# Mutations in a minibinder against a Burkholderia response regulator

A phenylalanine stands out at this site on a putative DNA-binding response regulator from Burkholderia. Leucines and alanines surround it, a glycine-rich loop runs nearby, and charged residues line the edges. The target sequence may cover just one domain of the protein.

Target: MDAREPTPPLRVFLVDHAAPVRDRLTSLLETIVGVAVVGEAEDVPAALAGILETGADVAVIELRLTGGSGLELISALTRAAPRVVKIVLTNLSGAAFRAACSEAGADFFFDKTADVDAACRTVRTLASAHRPSAAE

Starting 85-residue minibinder: SEEDEEEEKKIKKMIKKFLKKFKKQGKPPSLSDVKKFLKKLGGFSVGSLKKMAKILAKAIKKDPDADDLFLIYMVLKEFVDEREQ

Predicted complex (target, then binder):
């Protein structure tokens, strides 16, 4: 055990074109112990660059983005940063969207209107698992 | 250009026909349905597919409830990205 290591926060990056949505999600997620929102973006190139630069552990991804789609980001992260947990949170929750995201490498998929609590619980679980096994 | 205008008309007609089929069936297209549709268009170059994506983006702005259009757009963009690698 490395006793100098405090439990680092789970680093979450938000990808959504709507600033009010990002502000609300930041507020919700920052109530979770061990979670830090480390960045946000509105489009695929900025999101990919930001996720890599911040060392984000988790990306929360909307499918409708400025000038592109979240599916492009999911595919790019699967190739470039496969360790990043990819959580889709979207109003586009039909079966075909779920299938496309799963096929591209999404780890979780939530309906933005029905499942925000479930998305937050998933982040809480990931934050708990993110802590080193120092407490045996 | 006149080539662009002709191609745009053809692509729009193909998309409208595909969507009308599923409207008649009373259910949205599946991912498999969209992939089959895109494969029928598989003779198009990467440039033509990018143009199709721009046409879809315009149509999506005019009809913001057009989830089926966005599904086609989303899968098409993935298909284009794969071909550029």
């Amino acid at each position: 055990m490395d006793a100098r290591e405090p439990t680092p926060p789970l680093r979450v990056f938000l990808v959504d074109h709507a600033a009010p949505v990002r502000d609300r999600l930041t507020s919700l997620l920052e109530t979770i112990v061990g979670v830090a929102v480390v960045g946000e973006a509105e489009d695929v190139p900025a999101a990919l660059a930001g996720i890599l630069e911040t060392g984000a552990d988790v990306a929360v991804i909307e499918l409708r983005l400025t000038g592109g789609s979240g599916l492009e980001l999911i595919s790019a992260l699967t190739r470039a940063a496969p360790r990043v947990v990819k959580i889709v949170l979207t109003n586009l929750s039909g079966a075909a969207f779920r299938a496309a995201c799963s096929e591209a490498g999404a780890d979780f998929f939530f309906d933005k209107t029905a499942d925000v609590d479930a998305a937050c619980r998933t982040v809480r679980t990931l934050a708990s698992a993110h802590r080193p096994s120092a407490a045996e | 250009s006149e080539e662009d205008e002709e191609e745009e008309k053809k692509i729009k007609k193909m998309i409208k026909k595909f969507l009308k089929k599923f409207k008649k069936q009373g259910k949205p297209p599946s991912l498999s349905d969209v992939k089959k549709f895109l494969k029928k268009l598989g003779g198009f170059s990467v440039g033509s597919l990018k143009k199709m994506a721009k046409i879809l983006a315009k149509a999506i702005k005019k009809d913001p409830d057009a989830d089926d259009l966005f599904l086609i757009y989303m899968v098409l963009k993935e298909f284009v990205d794969e071909r550029e690698q």

All structures and effects on binding described here were computed, and none was measured. The starting design presented mainly its fourth helix to the target, with support from its second. Each mutant was made from the best design so far and compared with it. All mutations were in the binder.

## Leu71Asn + Asp81Asn

This pair gave a large predicted loss. Binder Leu71, in helix 4, had rested against target Ala96 and Phe97, while Asp81 lay near the like-charged target Glu72. The mutant could not be placed reliably. Putting a polar amide against a hydrophobic surface probably cost more than removing the repulsion could repay.

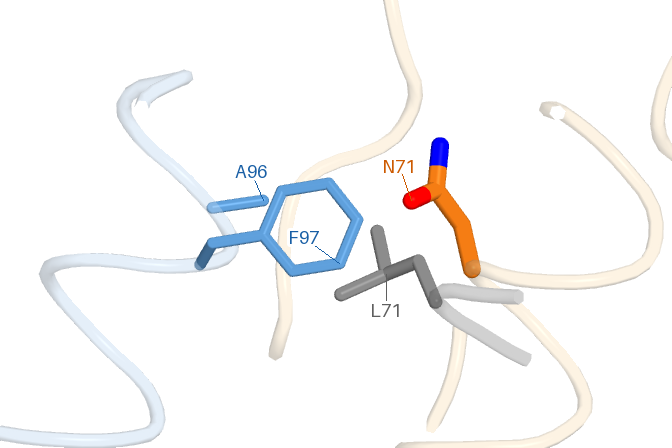
Leu71Asn laid onto the earlier pose by target Ala96 and Phe97, with the old side chain gray, the new one orange and target residues blue. Each close-up shows one of several predicted models, with close polar atoms joined by dashes; the description keeps to bonds found in a majority of the models.

## Ile60Leu + Leu71Asn + Glu78Asp

The modelled interaction got much weaker, leaving no dependable pose. Binder Ile60, in helix 3, had only grazed target Arg64. Glu78, in helix 4, had touched target Leu71 and hydrogen-bonded to Ser75, which a shorter aspartate might not reach. Asn71 was again a suspect, though it was never tested alone.

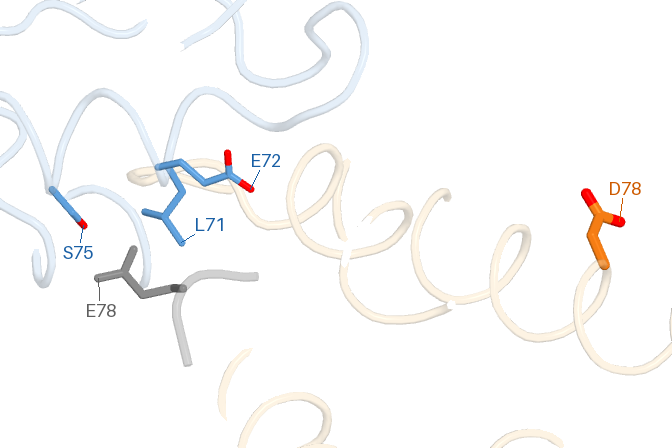
Glu78Asp laid onto the earlier pose, near target Leu71, Glu72 and Ser75.

## Pro29Val + Asp67Asn + Phe70Trp

These mutations were predicted to be neutral, and were not kept. The binder, however, adopted a different pose. Its Asp67 had formed a salt bridge with target Arg64, and its Phe70 had nestled among target Leu63, Arg64, Ser69, Leu92 and Phe97.

Now Asn67 hydrogen-bonded to target His17, while Trp70 lay against target Val21, Arg24, Leu25 and Lys112. Loop residue 29 went from brushing target Ala96 to brushing Pro20. The result therefore did not show that tryptophan fits the original pocket.

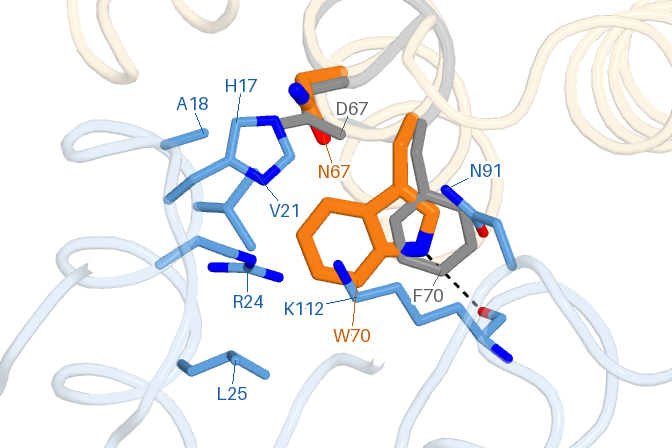
Phe70Trp and Asp67Asn, with the old binder laid onto the new pose near target His17, Val21, Arg24 and Lys112.

## Phe70Ala

Alone, this mutation was strongly deleterious in the prediction. A methyl group replaced the helix 4 ring that had bridged the target's loops and Phe97, and no reliable pose remained. The ring appeared to be an anchor.

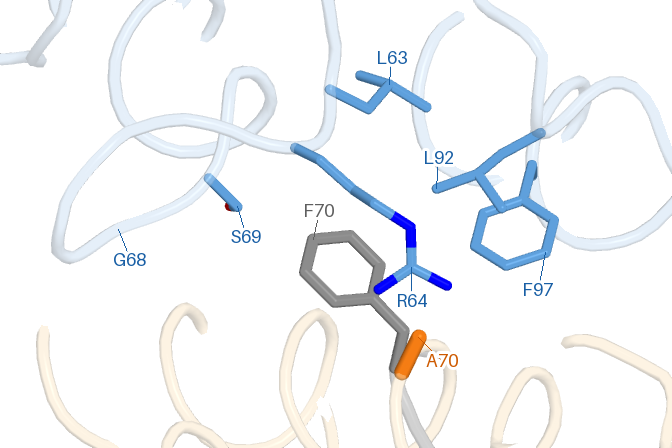
Phe70Ala laid onto the earlier pose among target Leu63, Arg64, Ser69, Leu92 and Phe97.

## Asp67Leu + Tyr73Phe

The pair was expected to hurt binding, and the placement became uncertain. Leucine could not keep binder Asp67's salt bridge to target Arg64, although it might have suited nearby Leu92 and Phe97. Binder Tyr73, which lay over target Gly68, lost only its hydroxyl. The two effects could not be separated.

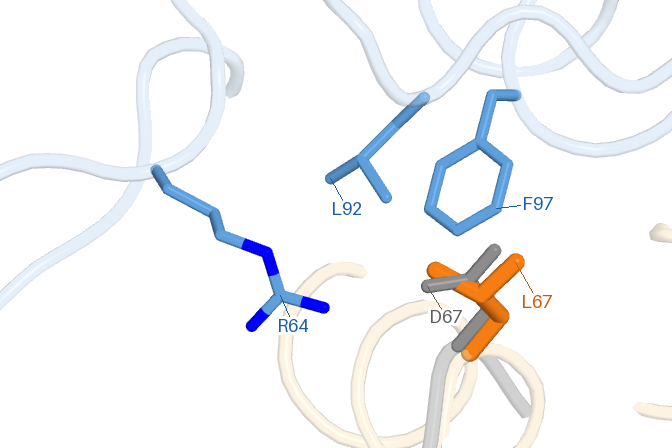
Asp67Leu laid onto the earlier pose beside target Arg64, Leu92 and Phe97.

## Leu31Lys + Phe70Asp + Met74Val

A large predicted loss followed, with no trustworthy pose. Three hydrophobic contacts changed together. Binder Leu31, in helix 2, had covered target Ala99 and Ala100, Phe70 had filled its pocket, and Met74 had reached target Leu63, Leu71 and Phe97. Two charges and a shorter side chain probably suited these surfaces poorly.

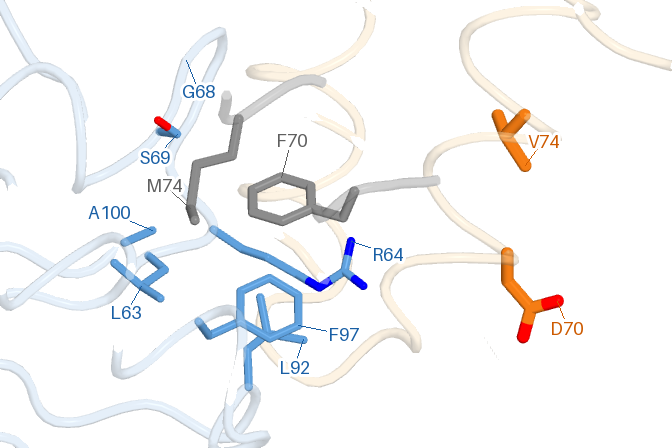
Phe70Asp and Met74Val laid onto the earlier pose near target Leu63, Arg64, Leu92 and Phe97.

## Ala57Tyr

The modelled interaction got much stronger, and this mutant became the best design so far. Binder Ala57, in helix 3, had made no lasting target contact. Tyrosine reached the glycine-rich loop, lying against target Gly67 and hydrogen-bonding to the backbone of Leu65 and Gly67.

Glycine leaves the backbone accessible, which probably suited a flat ring with a polar tip. The predicted gain came even though binder Phe70 lost contact with target Phe97.

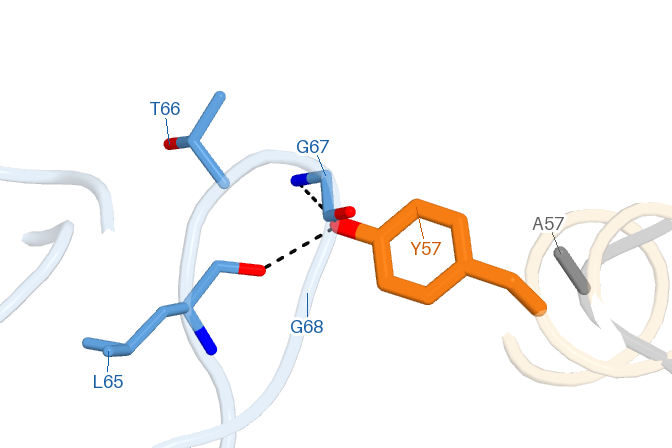
Ala57Tyr beside target Leu65, Thr66, Gly67 and Gly68.

## Phe70Asp

Even with Tyr57 present, this mutation was predicted to be highly deleterious. The ring's contacts with target Leu63, Arg64, Ser69 and Leu92 gave way to an uncertain pose. Any attraction to Arg64 apparently could not compensate for placing a small, charged group in a largely nonpolar pocket.

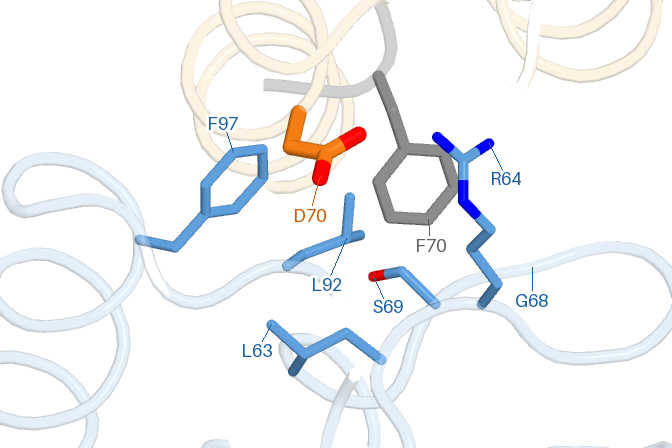
Phe70Asp laid onto the earlier pose among target Leu63, Arg64, Ser69 and Leu92.

## Ile60Thr + Leu71Phe + Asp81Leu

Together these gave a predicted gain, and all three were carried forward. Binder Phe71 kept the leucine's contacts with target Ala96 and Phe97 and extended to Ala100. Leu81 touched target Glu72, where Asp81 by then had no consistent contact. Thr60, like isoleucine, only skimmed target Arg64. Broader nonpolar coverage was a plausible cause, but no mutation was isolated.

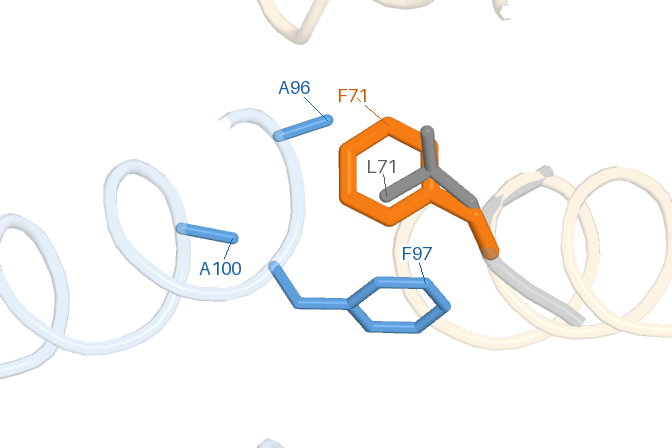
Leu71Phe beside target Ala96, Phe97 and Ala100.

## Leu31Phe + Phe71Val + Glu78Asp

This combination was expected to hurt badly, and it yielded no credible pose. Valine offered less surface to the patch that binder Phe71 had covered, and a ring at position 31 may have crowded target Ala99 and Ala100. Shortening Glu78 also endangered its hydrogen bonds to target Ser75 and the Glu72 backbone.

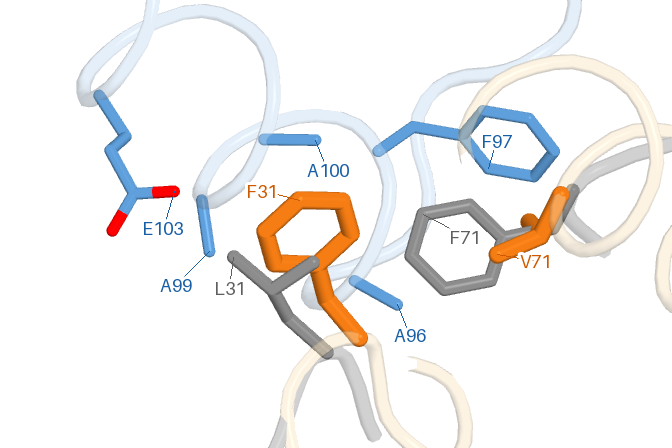
Leu31Phe and Phe71Val laid onto the earlier pose near target Ala96, Phe97, Ala99 and Ala100.

## Phe70Glu + Tyr73Phe

Predicted binding fell sharply, and the binder's position was unresolved. Phe73 retained a ring that could cover target Gly68, whereas Glu70 put a charge where phenylalanine had met target Leu63 and Leu92. Given the aspartate result, Glu70 was the likelier cause.

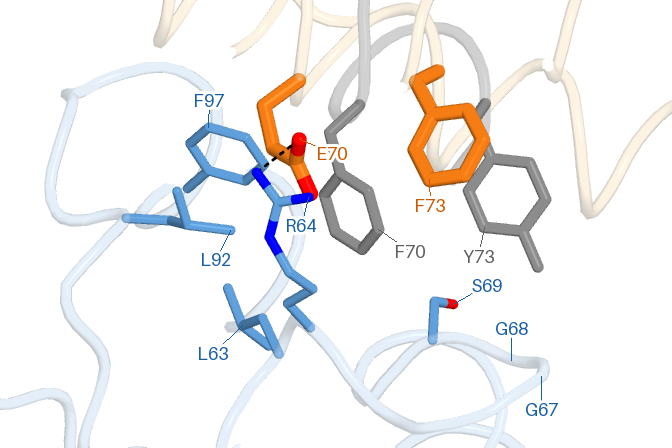
Phe70Glu and Tyr73Phe near target Leu63, Arg64, Gly68, Leu92 and Phe97.

## Leu31Tyr + Phe70Tyr + Met74Lys

The outcome was a large predicted loss, without a reliable pose. Each mutation added polarity at a hydrophobic contact: binder position 31 by the target's alanines, 70 in its pocket, and 74 against target Leu63, Ser69, Leu71 and Phe97. Burying lysine could have been costly enough by itself, so tolerance for Tyr70 remained unknown.

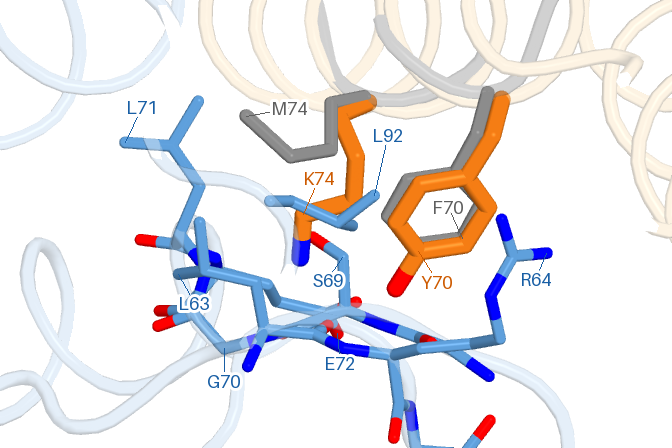
Phe70Tyr and Met74Lys laid onto the earlier pose near target Leu63, Ser69, Leu71 and Leu92.

## Lys27Arg + Glu78Met

The pair was predicted to be beneficial and became the best design so far. Binder Met78 gave up the glutamate's hydrogen bonds but lay along target Leu71, Glu72 and Ser75, and binder Tyr73 gained a hydrogen bond to Glu72. Loop residue 27 had no lasting target contact in either form.

Methionine was thus the more likely contributor, although it was not tested alone. It may have helped by adding nonpolar surface and removing a negative charge near target Glu72.

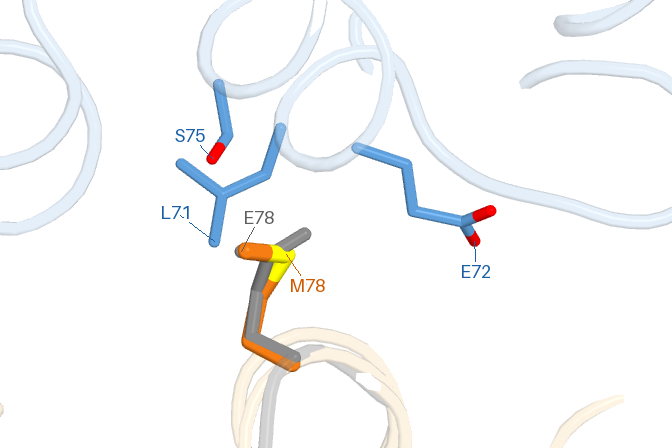
Glu78Met beside target Leu71, Glu72 and Ser75.

## Ala59Leu + Phe79Tyr

The modelled interaction stayed about the same, and neither mutation was kept. These positions, in binder helices 3 and 4, did not engage the target before or after. Binder Tyr73 lost its hydrogen bond to target Glu72, suggesting that this bond mattered little.

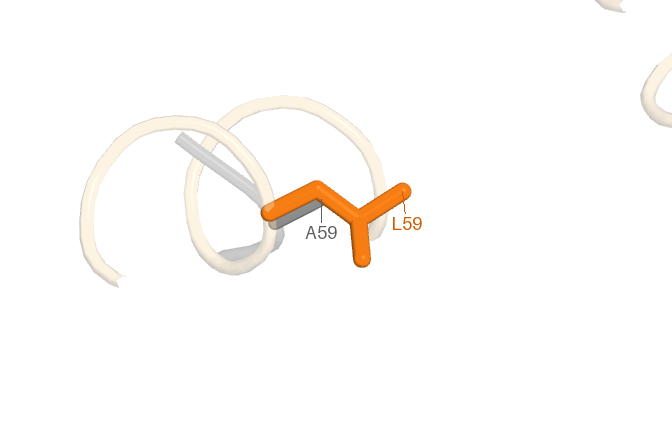
Ala59Leu, with no target residue close enough to be drawn.

## Ser45Thr

This conservative mutation was predicted to be neutral and was set aside. Neither side chain made a consistent target contact from this binder loop, so the extra methyl group had little to act on.

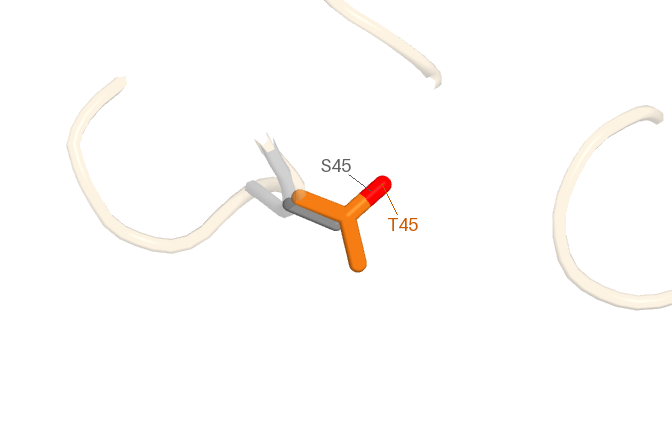
Ser45Thr, with no target residue near enough to show.

## Tyr73Gln

Glutamine here was expected to hurt binding. Binder Tyr73 had covered target Gly68 and hydrogen-bonded to Glu72, and Gln73 maintained neither contact. Since the hydrogen bond had seemed dispensable, losing the flat ring over the glycine was the likelier explanation.

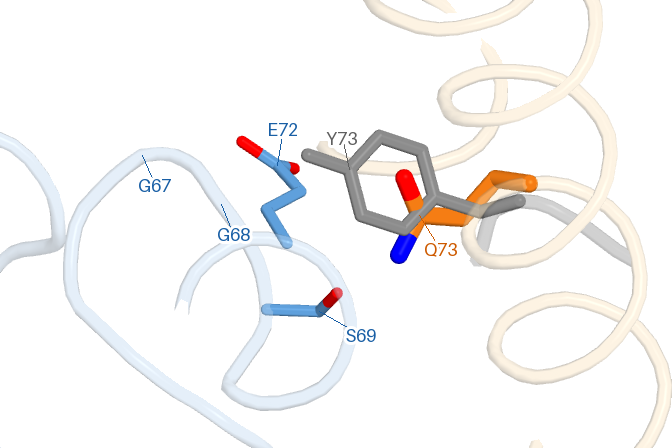
Tyr73Gln near target Gly67, Gly68, Ser69 and Glu72.

## Phe70Ala + Tyr73Phe

The modelled interaction became far weaker. Binder Ala70 merely brushed target Arg64, leaving Leu63, Ser69 and Leu92 behind. Phe73 still covered target Gly68 but could not hydrogen-bond to Glu72. The pose shifted, and binder Tyr57 lost its bond to the target Leu65 backbone. As with Phe70Ala alone, the emptied pocket was the probable cause.

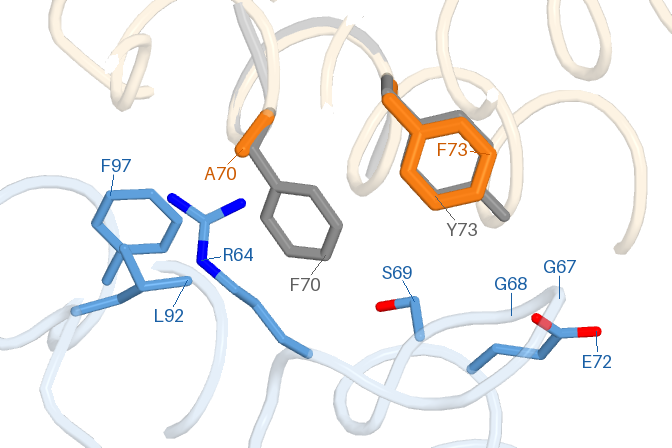
Phe70Ala and Tyr73Phe near target Arg64, Gly68, Glu72 and Leu92.

## The resulting design

The best design overall carried Lys27Arg + Ala57Tyr + Ile60Thr + Leu71Phe + Glu78Met + Asp81Leu. It showed a large predicted gain over the start, with a confidently modelled interface.

Final sequence: SEEDEEEEKKIKKMIKKFLKKFKKQGRPPSLSDVKKFLKKLGGFSVGSLKKMAKILYKATKKDPDADDLFFIYMVLKMFVLEREQ

In this model, binder Thr60 hydrogen-bonded to target Arg64. Binder Asp67 touched target Leu92 and Phe97 but no longer made its salt bridge, and Leu81 was not among the interface contacts.

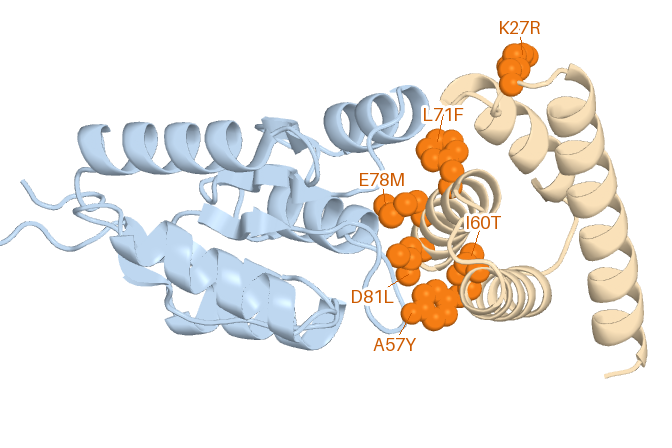
The final complex, with the target pale blue, the binder pale orange and side chains that differ from the start as orange spheres.

## What the predictions favored

The predictions favored aromatic rings on and beside the target's glycine-rich loop. The clearest support, from single mutations, was for binder Phe70 in the pocket formed by target Leu63, Arg64, Ser69 and Leu92, Tyr57 bonding to the loop backbone, and Tyr73 over target Gly68.

Evidence from combined mutations favored nonpolar side chains around these: binder Phe71 and Leu31 on the target helix bearing Phe97 and Ala100, and Met74 and Met78 by target Leu71. At the edges, binder Lys35 and Lys77 formed salt bridges with target Glu103 and Glu72, respectively, though neither was mutated.

The predictions argued against small or acidic residues at binder position 70 and against glutamine at 73. Less directly, they disfavored polar or smaller residues at 71 and 74, polar or bulkier ones at 31, and aspartate at 78. Mutations at 45, 59 and 79, away from the interface, offered no predicted benefit.